User: What is the target?

Model: It is a GCN5-related N-acetyltransferase from Gloeocapsa sp. PCC 7428, possibly just one domain of it.

User: Here is the target sequence: MRSQPCMETRRLHENDLELLASAIWLLIPEEDRSDNIASDAYLKQALTDKNCYFILSEIDSTLIGYLSAFRFPAVETTSFQVYLCDIVVDKNFRRKGIGTRMIEELKRCA

And the starting design, a 76-residue minibinder: NKNFSFPYPRSRLLFTLKKGGPENRIEIEAEIVEKGGKLVAEVKVNIGPKVSEDEREFAMEIASALKRVLEEIIAQ

In silico complex, binder last:
């Protein structure tokens, strides 16, 4: 019996450097990203920043969705706010709730 | 900035979901506002007339998800 497709949505961490690089290359339109490949040092620094959120969606290990966000303090209310920076879903995988899953995962993590 | 933050009901987020000239652009504005003594989540989507149906549907999904998250924040 063949296995069902497995959809996974999770926050990337410092050990996910190659996944983050792959997501940018595969999912971000060429006109919206740097022509230069980000260095390993740059990506590791971004992934170790606890205030930076990088969320990835996969189906059977195929990268299909990406969300980035930044958490910052709102000291006047003793709280933190989250700013959504980018969200993309592979056009061939639209209408499957993937964007919704990534936004919900961001809320859970923040 | 009111992204996932409560008590800034007059703050709003405007971000460009899809870049382009006005005919091909998608912008989303999300905010928590007070109406009739209650906090409500309002999400507004500005979709250029030449944006494809597929991209329009994606924008509406994102807007709906943002609204639901803001409503959950208000309920806390």

Where does it sit?

Model: The binder's first strand lies along the target strand around Q81 to L84. Its helix covers target I87, V89 and the helix from G99 to K107, and reaches R94 and R95 in a loop. All structures and binding outcomes here are computed, not measured. Each variant is compared with the parent sequence, the best design so far.

User: What does S11Y+L13I+E55D do? In the binder's strand, S11 has no lasting contact and L13 rests on target Y83, while helix residue E55 grazes target R94.

Model: It is predicted to improve binding and becomes the parent sequence. The pose shifts, Y11 finds no stable partner, and I13 brushes target V82 and L84. D55 forms a salt bridge with target R94, which also gains a backbone hydrogen bond with binder D54. Firmer anchoring of that arginine may explain the gain, though no edit is isolated.

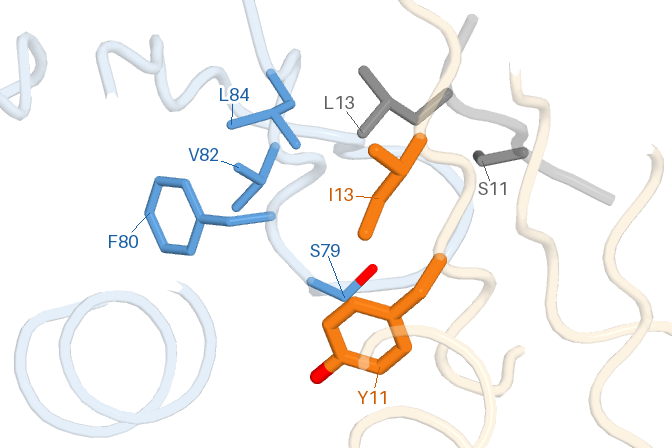
L13I and S11Y near target S79, F80, V82 and L84, with the old binder overlaid on the new pose, old side chains gray, new ones orange and target residues blue. In every panel, a dashed line is a polar contact in that particular model; a bond that most other predictions lack is treated as absent in the text.

User: And R10H+E57T? Strand residue R10 lies against target T77, and helix residue E57 forms a salt bridge with target R95.

Model: Predicted affinity stays about level, so the parent sequence stands. H10 skims target T77 and S79 to Q81. T57 packs against and hydrogen-bonds to target R95, which may compensate for the lost charge pair.

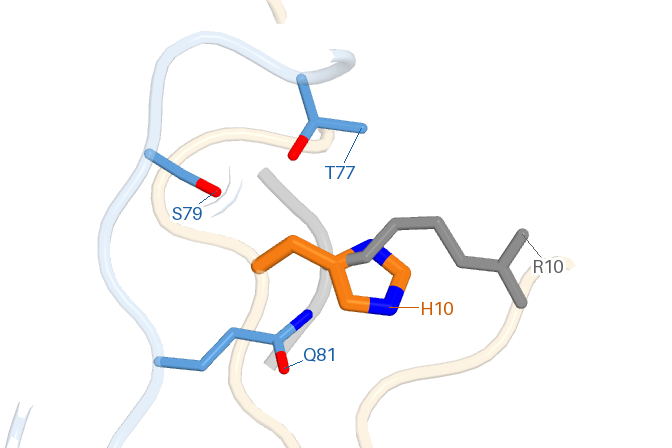
R10H beside target T77, S79 and Q81.

User: What about R10K+T16N? Binder R10 still meets target T77, and loop residue T16 just reaches target C85.

Model: This variant scores above the parent sequence and replaces it. K10 only brushes target T77 and S79 to Q81, and N16 holds no contact. Elsewhere, binder R12 pairs backbone to backbone with target V82, L14 settles on target Y83, and K19 on target E31. The benefit probably comes from a better-seated strand.

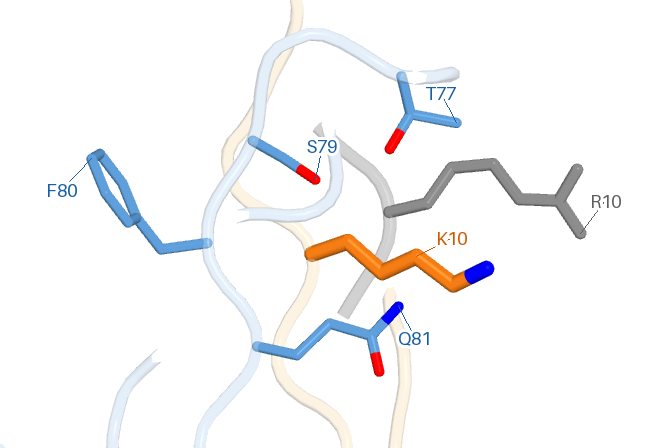
R10K beside target T77, S79, F80 and Q81.

User: How does P7R+K19L+D54Y fare? In binder loops, P7 grazes target T77 and T78, while K19 touches target E31 and has a backbone hydrogen bond with D32. Helix residue D54 has one with target R94.

Model: Predicted affinity falls sharply. R7 makes only glancing contacts, L19 keeps none, and Y54 packs on target K91 and R94, hydrogen-bonding to the K91 backbone. Binder R12 loses its pairing with target V82. Removing charges that complement nearby target residues could contribute, as could freeing the backbone that proline restrains.

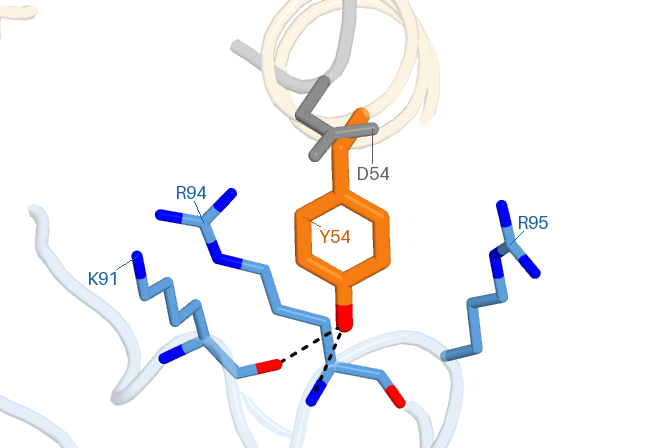
D54Y with target K91, R94 and R95.

User: What happens with Y8W+L14M+A65V? Strand residues Y8 and L14 respectively brush target S79 and rest on Y83. Helix residue A65 sits against target T100 and I103.

Model: The set is expected to hurt badly. W8 reaches target K107, M14 hardly meets Y83 or L84, and V65 keeps alanine's partners. Binder R12 unpairs from target V82, and E61 loses its bond to the target T100 backbone. Branched valine may crowd the two helices, but the strand edits could equally be responsible.

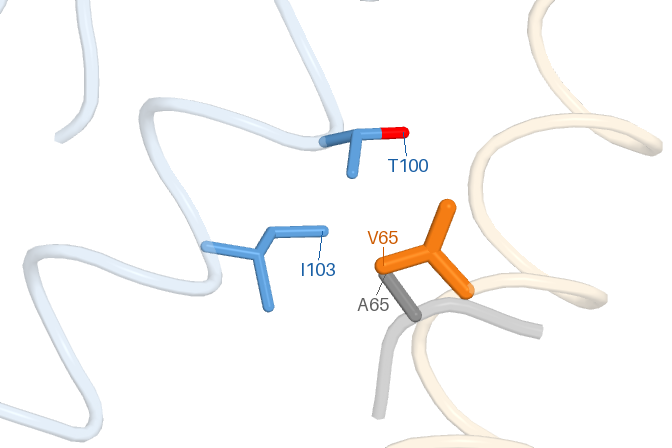
A65V against target T100 and I103.

User: And Y11F+E61V? Binder Y11 now leans on target V82, and helix residue E61 hydrogen-bonds to target T100, including its backbone.

Model: It scores far below the parent sequence. F11 spreads over target V82, L84 and L106, but V61 scarcely touches T100, and binder A65 leaves target I103. A carboxylate suits the exposed backbone amides at the start of a helix. Valine cannot accept those hydrogen bonds, which likely outweighs the added packing.

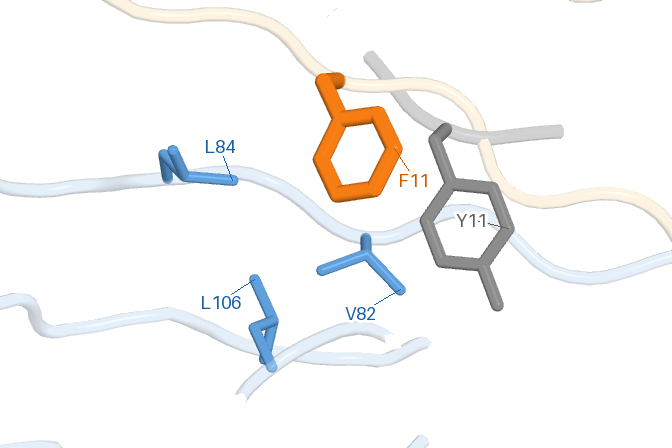
Y11F near target V82, L84 and L106, with the old binder overlaid on the new pose.

User: What of F58L+I73Y, both in the binder's helix? F58 packs against target I87, V88, V89 and R94, and I73 grazes target K107.

Model: Little change in binding is predicted, and neither edit is kept. L58 retains only target V89, and Y73 brushes target A110. Binder E61 moves closer to target G97 and G99, hydrogen-bonding to the G99 backbone, which may offset the ring's lost packing.

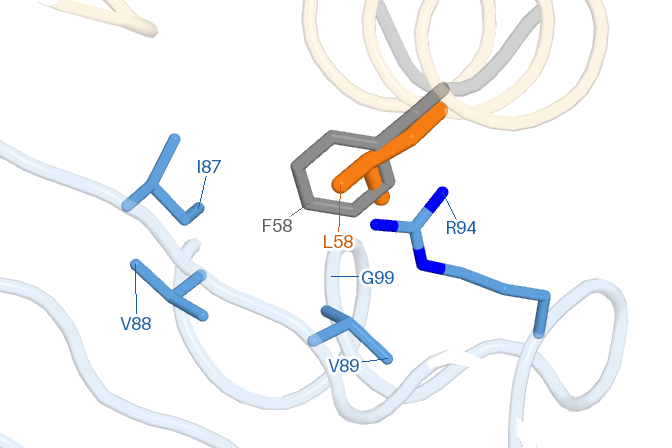
F58L among target I87, V88, V89, R94 and G99.

User: How about N16S+D55Q? Binder N16 has no regular partner, and D55 forms a salt bridge with target R94.

Model: The pair is predicted to impair binding. S16 also stays free, while neutral Q55 only skims target R94. Binder D54 loses its backbone bond with that arginine, and K19 leaves target E31. This suggests that the negative charge at 55 is useful.

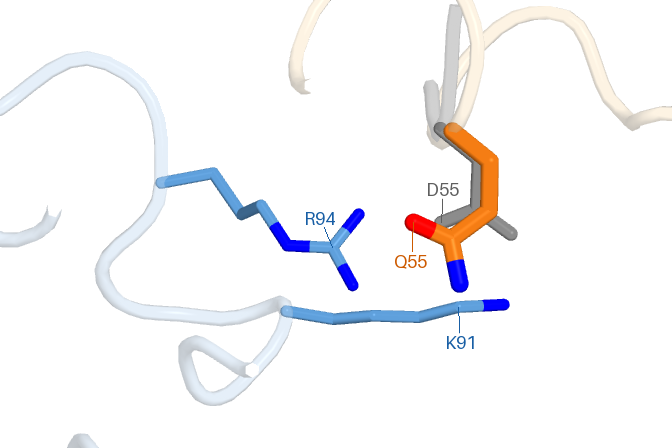
D55Q near target K91 and R94.

User: And Y8N+K19F? Binder Y8 lightly touches target S79, and K19 meets target E31 and D32.

Model: Predicted affinity drops. Neither new residue holds a contact. Like leucine earlier, phenylalanine at 19 seems poorly matched to that acidic target loop, although losing the tyrosine may also count.

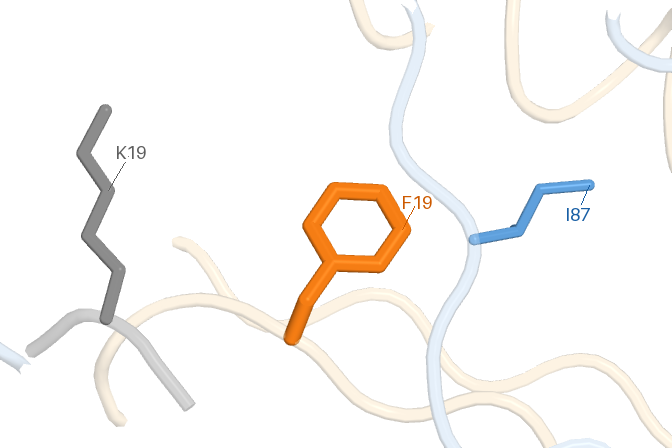
K19F and target I87, with the old binder overlaid on the new pose.

User: What does F4L+L14E do? Binder loop residue F4 currently has no settled contact, and L14 lies on target Y83.

Model: It is expected to help, and is carried forward as the parent sequence. L4 makes a backbone hydrogen bond with target T78, and E14 hydrogen-bonds to target Y83, whose hydroxyl makes it a polar partner too. Binder Y8 now pairs with the target T78 backbone and packs on T78 and S79. Longer strand pairing is a plausible cause, with credit undivided between the edits.

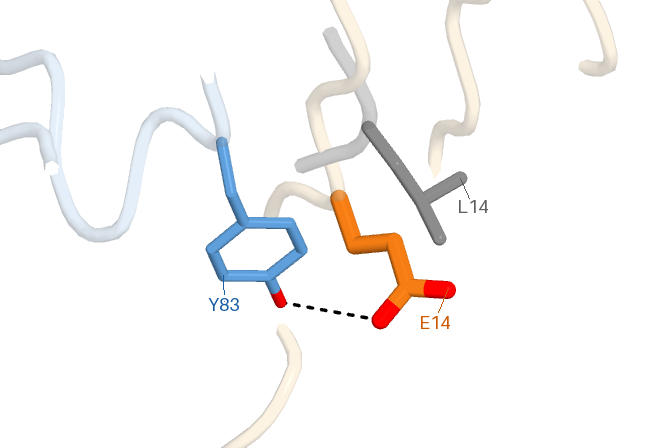
L14E beside target Y83, with the old binder overlaid on the new pose.

User: What about F15M+E61W? Strand residue F15 rests on target I87, and binder E61 hydrogen-bonds to the target G99 and T100 backbone and to the T100 side chain.

Model: This one scores below the parent sequence. M15 keeps target I87, but W61 lies against target R95 instead of capping the helix. Binder K19 gains a salt bridge with target D35, while binder D54 and R68 lose theirs with target R94 and E104. Losing the cap probably loosens the binder's helix along the site.

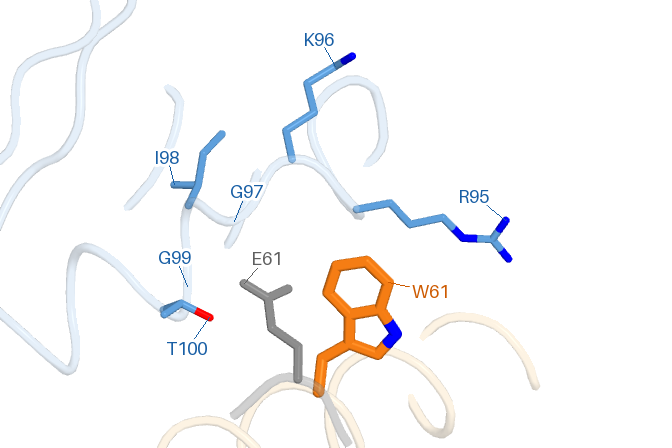
E61W by the target stretch from R95 to T100.

User: And N3A+E14K? Binder N3, in the opening loop, holds no contact, while E14 hydrogen-bonds to target Y83.

Model: A steep fall in affinity is predicted. A3 stays unengaged, and K14 only grazes target Y83. Binder P7 and Y8 lose their hold on target F80 and T78, respectively, despite new contacts elsewhere. The charge reversal is the likelier culprit, perhaps by unsettling the strand, but it is not isolated.

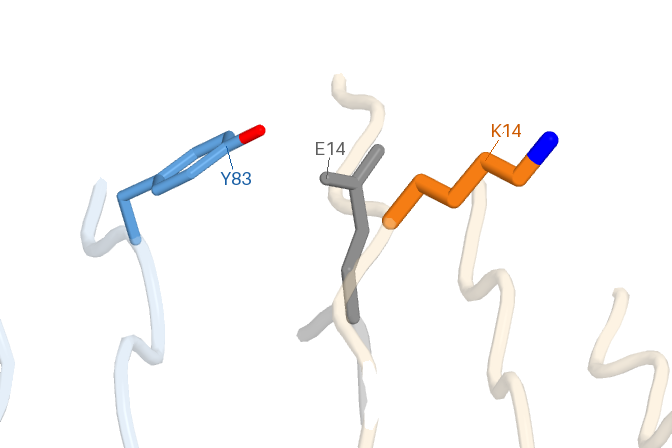
E14K beside target Y83.

User: How does Y11D+V69A do? Binder Y11 packs against target V82, and helix residue V69 against target K107.

Model: It is expected to hurt. A69 still meets target K107, but D11 merely brushes F80 and the pose shifts. Binder Y8 loses its backbone pairing, and R12 and E14 pair with target F80 instead. The strand slips out of register, possibly because aspartate suits neither a strand nor the nonpolar surface at target V82.

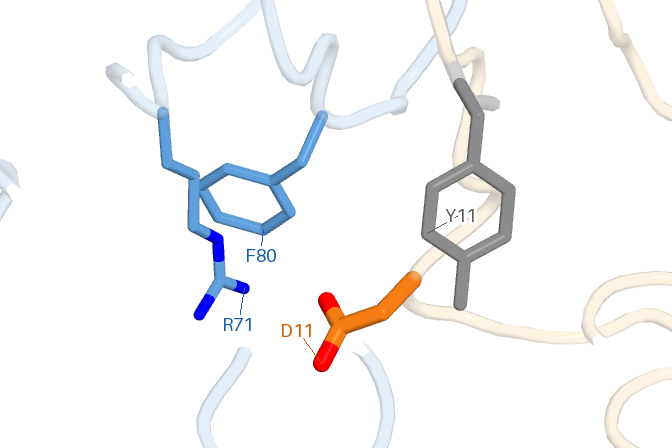
Y11D near target R71 and F80, with the old binder overlaid on the new pose.

User: What happens with L4S+F58L? Binder L4 has its backbone bond with target T78, and F58 covers target I87, V89 and R94.

Model: Predicted affinity falls. S4 skims target E76 and T77, and L58 again keeps only V89. Binder P7 leaves target F80, and Y8 leaves T78. Since F58L appeared in a neutral variant earlier, L4S is the more likely cause, though the parent sequence has changed since then.

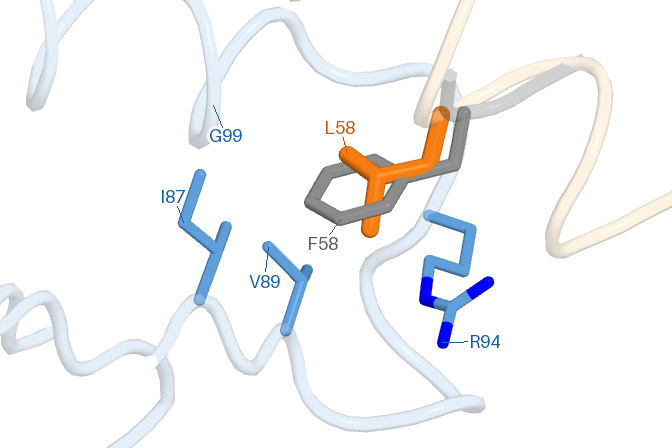
F58L with target I87, V89, R94 and G99.

User: And Y8Q+F58Y? Binder Y8 pairs with the backbone of target T78 and F80 and packs on T78 and S79. Binder F58 sits on target I87, V89 and R94.

Model: The variant scores far below the parent sequence. The prediction settles on no reliable arrangement, so contacts cannot explain the result. Glutamine might weaken the strand's packing, or tyrosine might bury a hydroxyl in a nonpolar patch.

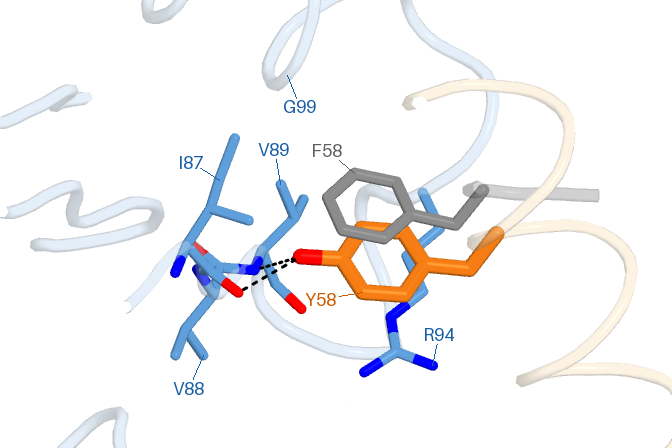
F58Y with target I87, V88, V89, R94 and G99.

User: What of K18R+E57V+E61D? Binder loop residue K18 touches target D32 and hydrogen-bonds to its backbone. Binder E57 pairs with target R95, and E61 bonds to target G99 and T100.

Model: These edits are predicted to impair binding. R18 only brushes target E31 and D32. V57 still touches target R95, but D61 takes over the salt bridge and abandons the helix cap. Binder Y8 also loses target T78 and S79. Charge alone seems insufficient at 61, where glutamate's extra length may matter.

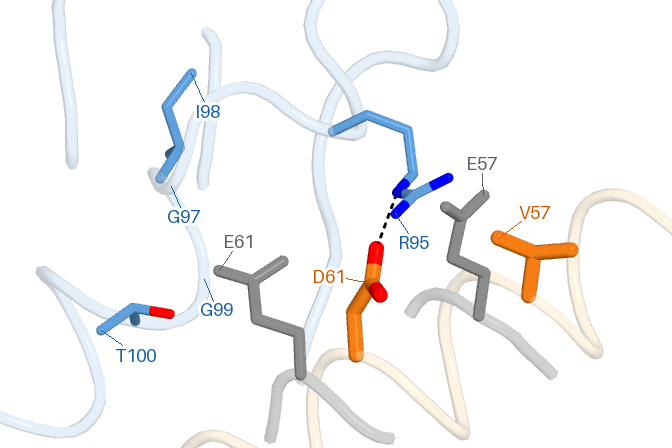
E61D and E57V near target R95, G97, I98, G99 and T100.

User: How about P9W+L66I? Strand residue P9 rests on target F80, and helix residue L66 on target I103.

Model: The pair is expected to hurt. I66 keeps target I103, and W9 reaches target V82, K107 and A110. However, binder P7 leaves target F80, and Y8 loses its packing on T78 and its backbone pairing with F80. The bulky ring may displace a strand that proline helps shape.

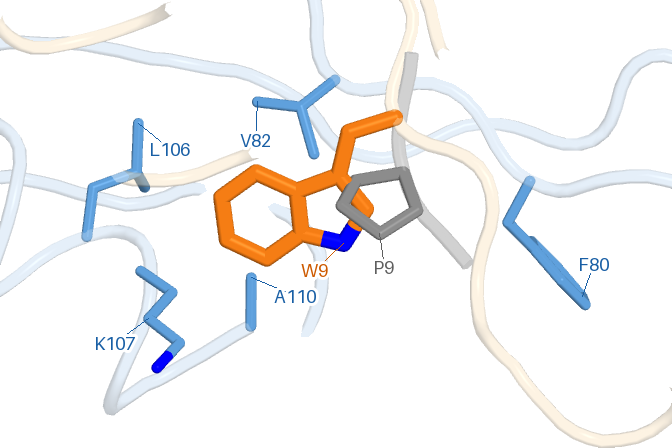
P9W among target F80, V82, L106, K107 and A110.

User: Which design comes out best overall?

Model: The one carrying F4L+R10K+S11Y+L13I+L14E+T16N+E55D. It scores far above the start and has a confidently predicted interface: NKNLSFPYPKYRIEFNLKKGGPENRIEIEAEIVEKGGKLVAEVKVNIGPKVSEDDREFAMEIASALKRVLEEIIAQ

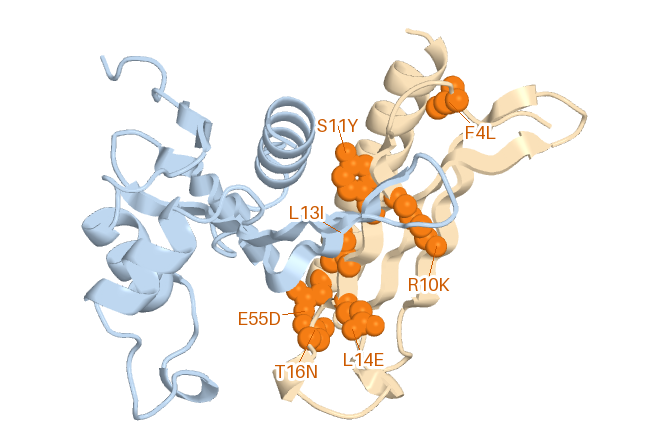
The final complex, with the target pale blue, the binder pale orange and side chains that differ from the start as orange spheres.

User: So what does this target want from a binder?

Model: The predictions favor an unbroken strand pairing, with binder Y8, K10 and R12 bonded to the backbone of target T78, F80, V82 and L84. Supporting it are binder L4, prolines at 7 and 9 against target F80, nonpolar bulk at 11, 13 and 15, and a glutamate at 14 for target Y83. Lysines at 18 and 19 seem to suit the acidic loop around target D32.

On the binder's helix, they favor aspartates at 54 and 55 for target R94, a polar partner at 57 for R95, and above all glutamate at 61 for G99 and T100. Nonpolar F58, I62, small A65 and L66 cover target I87, V89 and I103, while R68 pairs with target E104 and V69 and I73 rest on K107.

The predictions disfavor replacing binder Y8 or E61, removing the acids facing target R94, and placing aspartate at 11, lysine at 14 or tryptophan at 9. Because edits always come in groups, these individual preferences remain inferences.